The binder covered a patch of helices and loops on a winged helix-turn-helix domain-containing protein from Aliarcobacter, where aromatic side chains lay among charged ones. The binder was a nanobody (VHH), numbered here sequentially along its chain.

Target sequence: MKSKRSKSQKAQIKEWLEDGLEIDFWKAVEYFKCRSLPQRVEELRKEGLKIKTKYEDGTRCATYYLEKEANAK

Starting nanobody: DVQLVESGGGLVQAGGSLGLSCAASGTISRRNLMGWYRQAPGKQREMVATSTFSGVISYADSAKGRFTISRDNAKNTVYLQMNSLKPEDTAVYYCNYMENTGYRGDIDYWGQGTQVTVSS

In silico complex, binder last:
């Protein structure tokens, strides 16, 4: 019998970003127990996701988000 | 703006169950995180369970295996089923609606809170 399986951290982060939400280290740890957010982001970039990085208030903590696709004009 | 209407709290004996619901109305986007936080007297507010619009769910360790979050996007409503309740679950439970989740300027709406009391 197939047990209910939680999605991988990469898949959860992908869906979070596709929902238009932003994620930083603290949210990745709090919501997904993921301590390797930069690695998951790099993997997702290799899959073609246009993930941008920003830094706020001179912090060393990166925030990741999807760049919205430009509409035709 | 977003308005939140909570219901379902109350008094229950240890081992019992309660269901909470929270309906959001107003300007609702698909770019939201909804969920439940709680605050017991003298403690900081803590996350209990959250769900994104597409159903990416997170639980606090204290909630895993006992609480289930679900949402009905057609009604913009989130539900929390709480089973096997313990006295330490006693708190005011707050519905939360959040957008723009990566920066301090998160857009944040809270319900008034509903009291859950679990007696031994």
């Amino acid at each position: 019998m197939k047990s209910k399986r939680s999605k991988s951290q990469k898949a959860q982060i992908k869906e979070w970003l596709e929902d238009g939400l932003e994620i930083d280290f603290w949210k990745a740890v709090e919501y997904f127990k993921c301590r390797s957010l930069p690695q998951r982001v790099e993997e997702l970039r290799k899959e073609g996701l246009k993930i941008k990085t920003k830094y706020e208030d001179g912090t060393r903590c990166a925030t990741y988000y999807l760049e919205k696709e430009a509409n035709a004009k | 703006d977003v308005q939140l209407v909570e219901s379902g709290g109350g008094l229950v004996q240890a081992g019992g169950s309660l269901g909470l619901s929270c309906a959001a109305s107003g300007t609702i986007s698909r770019r939201n995180l909804m969920g439940w936080y709680r605050q017991a007297p003298g403690k900081q507010r803590e996350m209990v369970a959250t769900s994104t619009f597409s159903g990416v769910i997170s639980y606090a360790d204290s909630a895993k295996g006992r609480f289930t979050i679900s949402r009905d996007n057609a009604k913009n409503t989130v539900y929390l089923q709480m089973n096997s309740l313990k006295p330490e679950d006693t708190a005011v439970y707050y519905c939360n609606y959040m957008e723009n989740t990566g920066y301090r300027g998160d857009i944040d709406y809270w319900g008034q809170g509903t009291q859950v009391t679990v007696s031994s």

Nothing was tested at the bench: all structures and effects on binding were computed. Each candidate carried mutations in the binder and was compared with the parent, the best design up to that point.

## Candidate 1

For binding to the target, Thr52Asn, Ser54Gly, Gly102Lys and Asp106Tyr together were predicted to be highly detrimental. Binder Thr52 and Ser54 in CDR2 had both hydrogen-bonded to target Asp19, while Asp106 in CDR3 had formed a salt bridge with target Lys27. Binder Gly102 had made little contact. The candidate could not be placed reliably, perhaps because both polar anchors were disturbed at once.

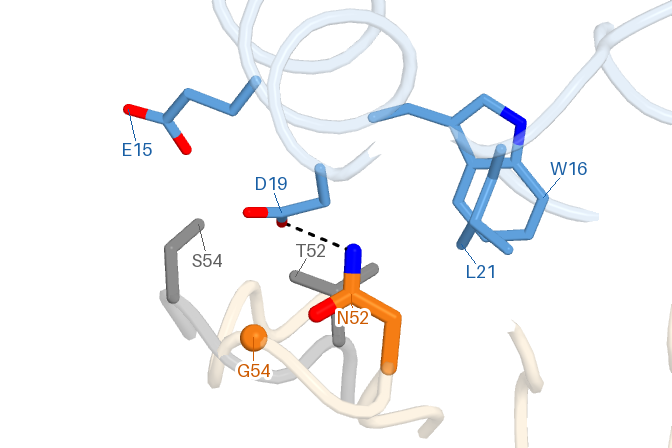
Thr52Asn and Ser54Gly near target Trp16, Asp19 and Leu21, with old side chains gray, new ones orange and target residues blue. In every panel, a dashed line is a polar contact in that particular model; a bond that most other predictions lack is treated as absent in the text.

## Candidate 2

As for Asn32Gly, Ser54Arg, Ser58Val and Gly102Lys, the binder ended up with far worse predicted binding. No dependable complex emerged. Binder Ser58 had hydrogen-bonded to the backbone of target Tyr31, which valine's side chain cannot do, and arginine may have been too long to replace Ser54 beside target Asp19. Binder Asn32 and Gly102 had been peripheral.

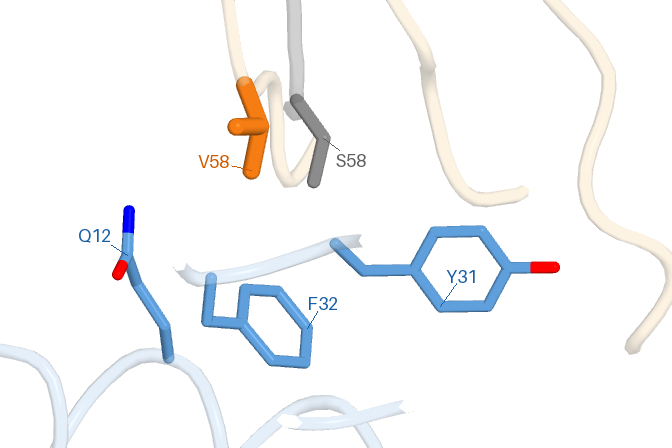
Ser58Val beside target Gln12, Tyr31 and Phe32.

## Candidate 3

When Arg31Lys and Leu33Phe were modeled, the complex was strongly destabilized. In CDR1, binder Arg31 had rested against target Gly20, and Leu33 against target Trp16 and Tyr31. A rigid ring may have crowded those aromatics, though the new arrangement was too uncertain to tell.

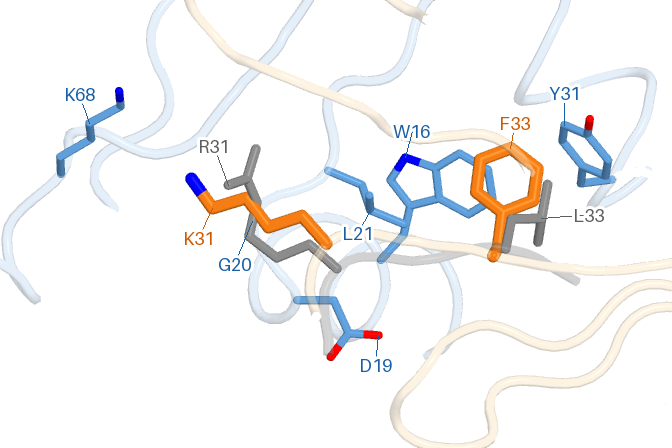
Arg31Lys and Leu33Phe with target Trp16, Gly20 and Tyr31.

## Candidate 4

The Tyr103Asn and Asp106Thr variant was expected to be much less able to bind. Binder Tyr103 had touched target Glu56, and neutral threonine could not reproduce the salt bridge from Asp106 to target Lys27. Either loss could have mattered, and no clear binding mode remained.

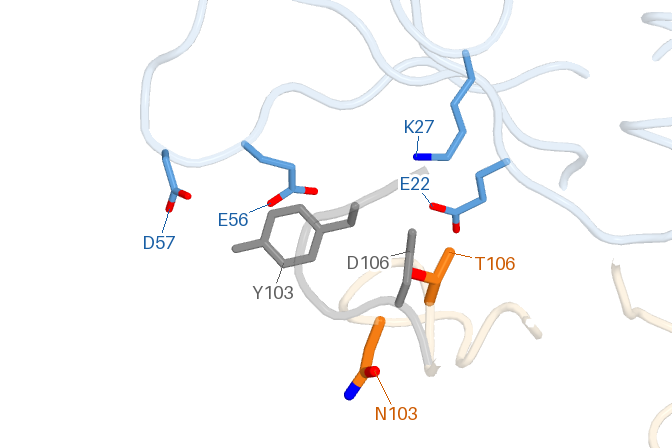
Tyr103Asn and Asp106Thr overlaid on the parent's pose, near target Lys27 and Glu56.

## Candidate 5

Asn32Glu and Glu99Gln were jointly predicted to be beneficial. Binder position 32 only grazed target Leu21 before and after, and position 99 made no lasting contact, so their own contacts did not explain the gain. Elsewhere, binder Tyr37 gained contact with target Glu30, and binder Met98 with target Trp16 and Lys27, while binder Thr52 lost touch with target Trp16 and Leu21. This candidate became the parent.

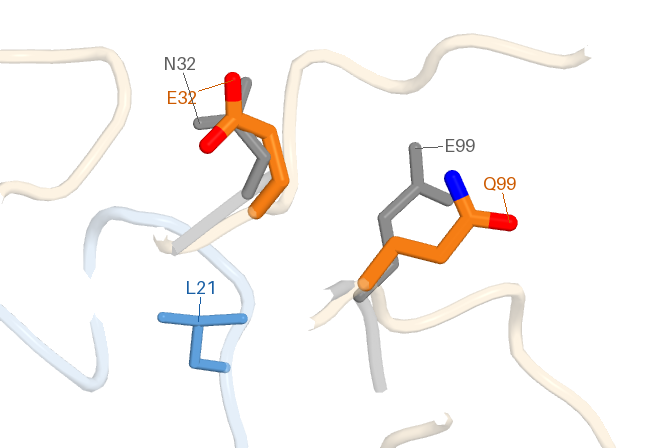
Asn32Glu and Glu99Gln, shown with target Leu21.

## Candidate 6

With Val56Pro and Asp106Tyr, the binder was computed to bind far worse. Binder Val56 had leaned on target Glu15, and proline may have distorted CDR2. Tyrosine removed the charge that paired binder Asp106 with target Lys27, although that charge had also sat close to target Glu22. The new contacts could not be established.

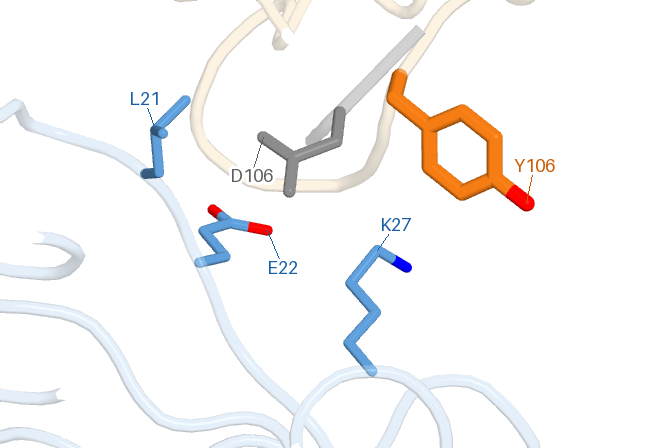
Asp106Tyr beside target Leu21, Glu22 and Lys27.

## Candidate 7

Modeling Arg31Tyr with Thr52Asn greatly destabilized the complex. Binder Arg31 had lain against target Gly20, near the like charge of target Lys68. Removing that repulsion might have helped, but the candidate found no convincing placement. Asparagine may have lacked the geometry that let binder Thr52 both touch and hydrogen-bond to target Asp19.

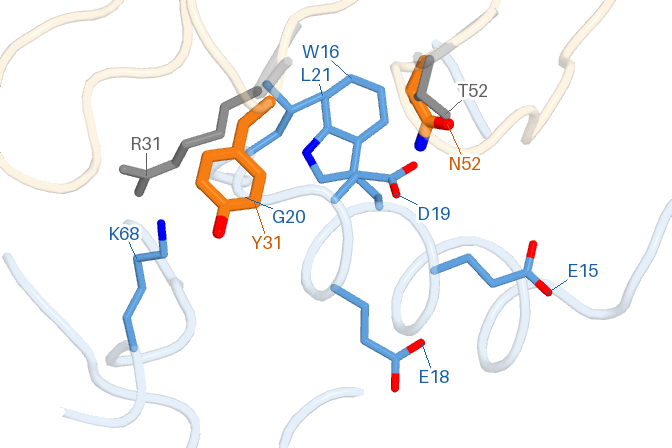
Arg31Tyr and Thr52Asn superimposed on the parent's pose, near target Asp19, Gly20 and Lys68.

## Candidate 8

Arg31Trp with Ser58Lys was predicted to leave the binder far less able to bind. Tryptophan brought a large ring to the position facing target Gly20, and lysine replaced the small hydroxyl that had bonded to the backbone of target Tyr31. Either might have been too bulky, but the complex was too poorly defined to show it.

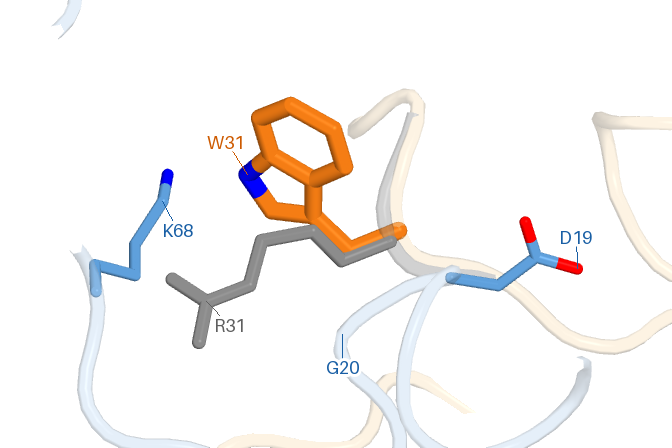
Arg31Trp laid over the parent's pose, with target Asp19, Gly20 and Lys68.

## Candidate 9

For target binding, Arg31His and Val56Leu were computed to be beneficial. Binder His31 kept the contact with target Gly20, added a hydrogen bond to the backbone of target Asp19 and shed the like-charge pairing with target Lys68. Where binder Val56 had reached only target Glu15, the longer leucine also met Gln12, Trp16 and Phe32, probably burying more nonpolar surface. Binder Asn100 also settled against target Gly20. Both mutations passed into the new parent, their separate contributions unknown.

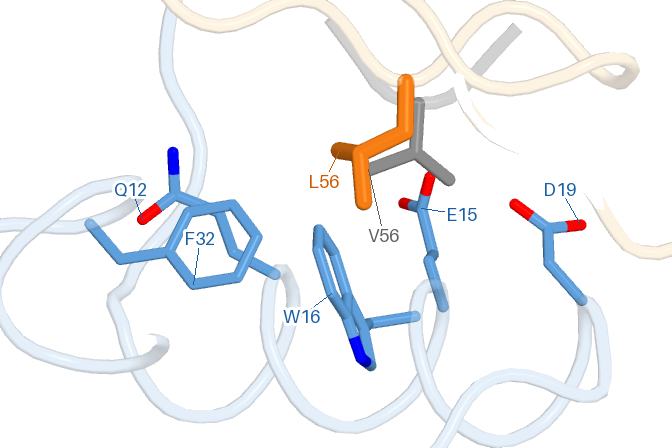
Val56Leu among target Gln12, Glu15, Trp16 and Phe32.

## Candidate 10

As for Leu33His and Asp106Ser, predicted binding ended up much weaker. Histidine put a polar ring where binder Leu33 had met target Trp16 and Tyr31. Serine gave up the carboxylate of binder Asp106, a residue that by then bonded to the backbone of target Glu22 as well as pairing with Lys27. No trustworthy structure resulted.

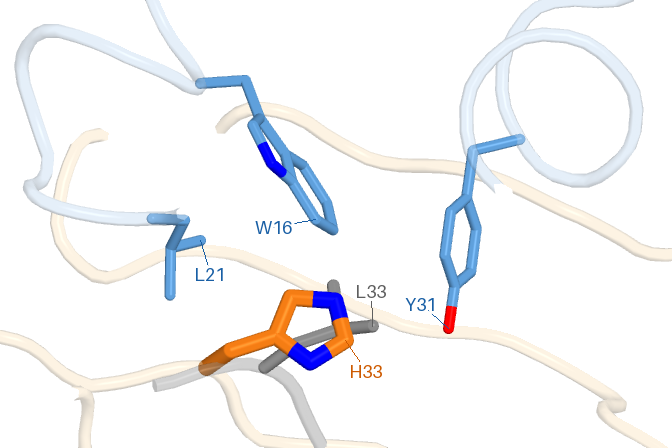
Leu33His with target Trp16, Leu21 and Tyr31.

## Candidate 11

When Thr50Ser, Leu56Phe, Asn100Gly and Tyr103Ser were modeled, the complex lost much of its stability. Binder Thr50 had touched target Tyr31, and Asn100 had hydrogen-bonded to target Glu22 and Lys68, so trimming them probably cost useful contacts. Phenylalanine may have overfilled the site of binder Leu56, while Tyr103 had merely brushed target Lys54. The candidate's position on the target was unresolved.

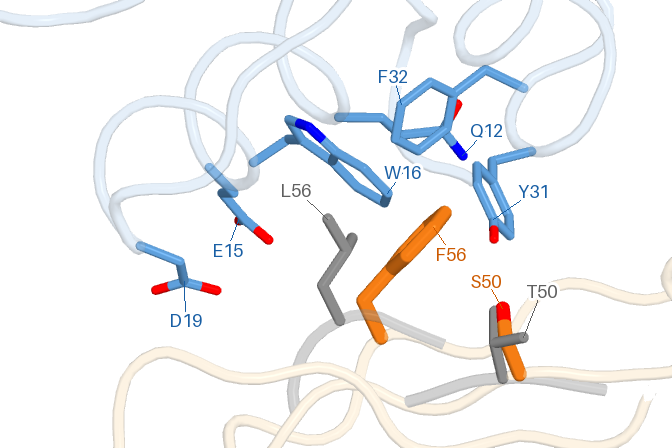
Leu56Phe and Thr50Ser near target Gln12, Trp16, Tyr31 and Phe32.

## Candidate 12

The variant with Glu32Asn, Phe53Arg, Gly102Val and Tyr103Pro was expected to be better able to bind. Binder Gly102 had only skimmed target Glu22 and Lys54, whereas valine offered a compact nonpolar side chain to target Lys68 and Ala70. Binder His31 also gained contact with target Asp19 and Lys68. The restored Asn32 still grazed target Leu21, and Arg53 and Pro103 made no stable contact. Val102 was a plausible but unproven source of the gain, and all four mutations were carried forward.

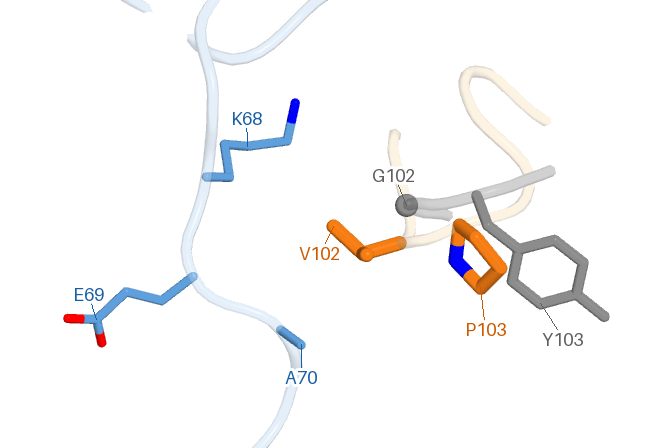
Gly102Val and Tyr103Pro beside target Lys68, Glu69 and Ala70.

## Candidate 13

Ser54Asn and Leu56Val together were predicted to be severely detrimental. Binder Asn54 still hydrogen-bonded to target Asp19, but the shorter Val56 kept only target Glu15 and Phe32, losing Gln12 and Trp16. The nanobody moved: its Asn100 gained contact with target Leu21 and Glu22, but His31 left target Lys68, and framework residues Tyr37 and Met47 no longer lay against target Glu30.

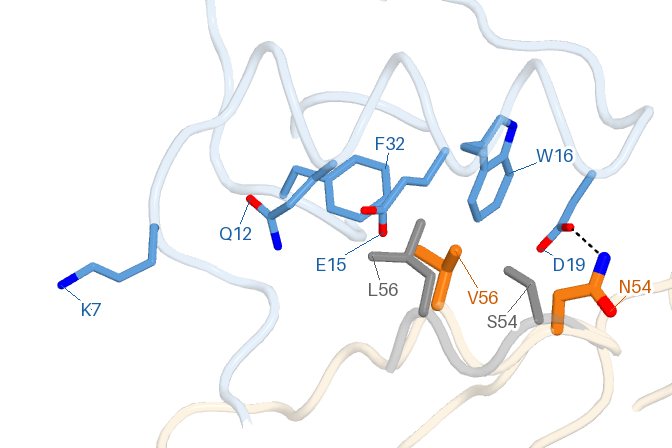
Leu56Val and Ser54Asn with target Gln12, Glu15, Trp16, Asp19 and Phe32.

## Candidate 14

With Leu33Ile and Thr50Phe, the binder ended up binding far worse in the prediction. Both positions kept their contacts and gained others, Ile33 with target Leu21 and Phe50 with target Trp16 and Phe32. However, the binder was displaced, its His31 no longer resting against target Asp19 and Lys68, nor its Tyr37 against target Glu30. Altered shapes in the center seemed to cost contacts at the edges.

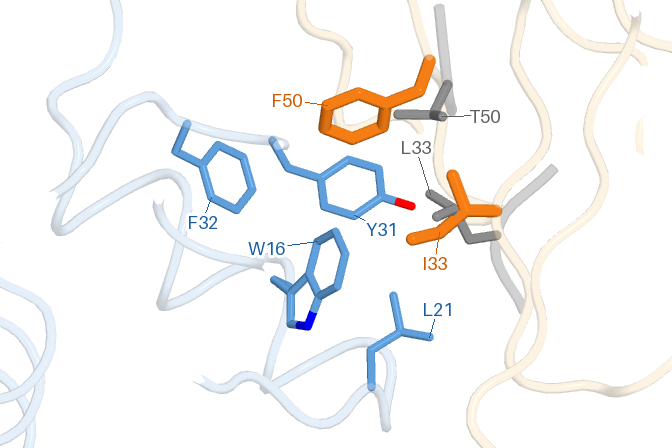
Leu33Ile and Thr50Phe against target Trp16, Leu21, Tyr31 and Phe32.

## Candidate 15

Modeling Gln99Ser and Val102Arg destabilized the complex. Binder position 99 stayed uninvolved, while Arg102 met target Tyr65 instead of Lys68 and Ala70. Binder His31 lost its contact with target Lys68, and binder Asn100 lost both its hydrogen bond to that lysine and its contact with target Gly20. A long, positive side chain may have been unwelcome near the lysine.

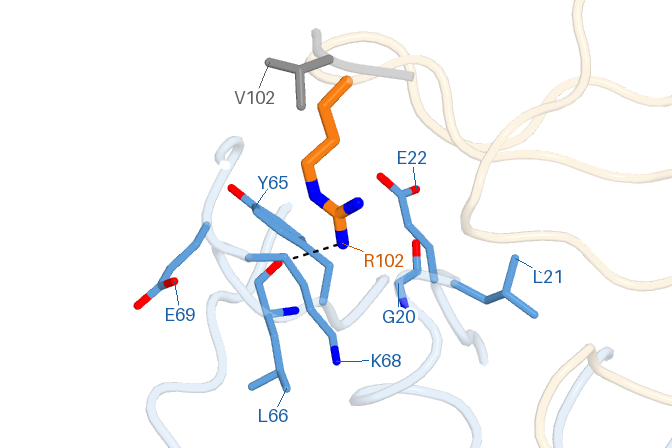
Val102Arg near target Gly20, Tyr65 and Lys68.

## Candidate 16

Thr52Met, Leu56Ser, Ser58Lys and Asp106Trp were expected to leave the binder much less able to bind. They removed the binder hydroxyls facing target Asp19 and Tyr31, the leucine against target Trp16 and Phe32, and the charge opposite target Lys27. No credible complex formed, and the causes could not be separated.

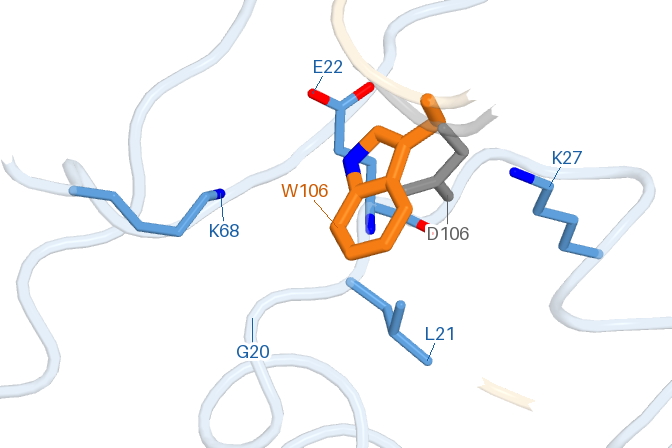
Asp106Trp overlaid on the parent's pose, near target Glu22 and Lys27.

## Candidate 17

For binding, Leu33Val and Gly105Tyr were computed to be detrimental. Binder Val33 touched target Leu21 in addition to Trp16 and Tyr31, while Tyr105 lost glycine's faint contacts with target Glu22 and Lys54. The binder shifted, and its His31 and Tyr37 lost the same contacts as in candidate 14. This suggested that a beta-branched side chain at binder position 33 seated the nanobody differently.

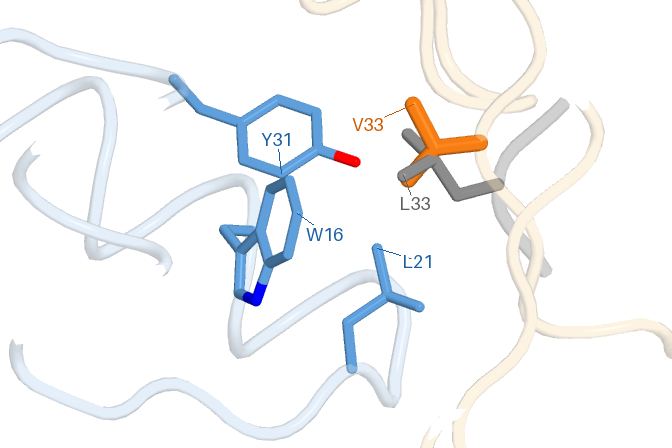
Leu33Val beside target Trp16, Leu21 and Tyr31.

## Candidate 18

As for Thr50Lys and Ser58Tyr, predicted binding ended up far weaker. Binder Thr50 and Ser58 had both lain against target Tyr31, with the serine bonded to its backbone. Two much larger side chains probably could not fit there, though the candidate had no reliable placement to confirm it.

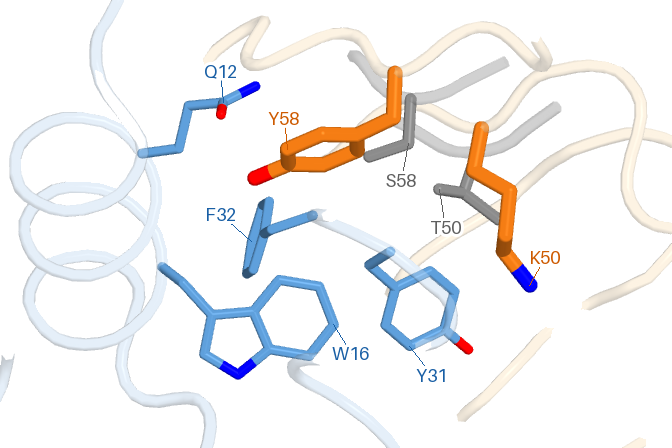
Ser58Tyr and Thr50Lys near target Gln12, Trp16, Tyr31 and Phe32.

## The resulting design

Candidate 12 was the best overall, with a confidently modeled interface and far better predicted binding than the start. It carried Arg31His, Phe53Arg, Val56Leu, Glu99Gln, Gly102Val and Tyr103Pro, with position 32 back at asparagine.

Final nanobody: DVQLVESGGGLVQAGGSLGLSCAASGTISRHNLMGWYRQAPGKQREMVATSTRSGLISYADSAKGRFTISRDNAKNTVYLQMNSLKPEDTAVYYCNYMQNTVPRGDIDYWGQGTQVTVSS

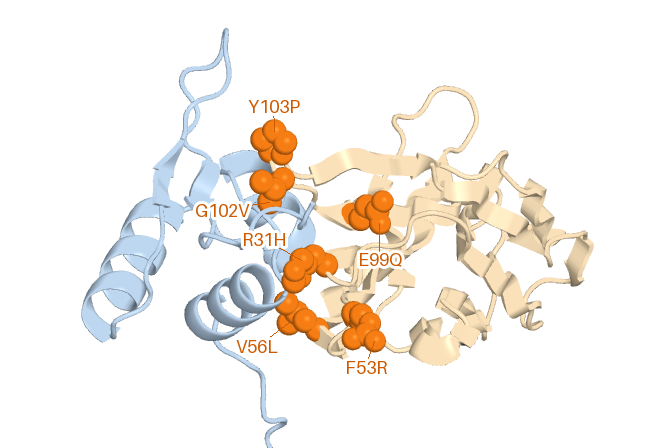
The whole final complex, with the target pale blue, the binder pale orange and side chains that differ from the start as orange spheres.

## What the predictions favored

Mutations always came in groups, so preferences at single positions were inferred. Against target Trp16, Tyr31 and Phe32, the predictions favored leucines at binder positions 33 and 56, supported by Met98 and framework residues Tyr37 and Met47. Small hydroxyl side chains suited CDR2: binder Thr52 and Ser54 for target Asp19, and Thr50 and Ser58 for target Tyr31.

At the rim, the favored binder residues were His31 by target Asp19 and Gly20, Asn100 bonded to target Glu22 and Lys68, and Val102 against target Lys68 and Ala70. Binder Asp106 and Asp61 supplied negative partners for target Lys27 and Lys33, respectively.

The predictions argued against replacing binder Asp106 or Leu33, enlarging the small CDR2 residues, or putting a positive charge at binder position 102. Extra contacts in the center were not favored when they came with a shifted binder and lost contacts at the rim.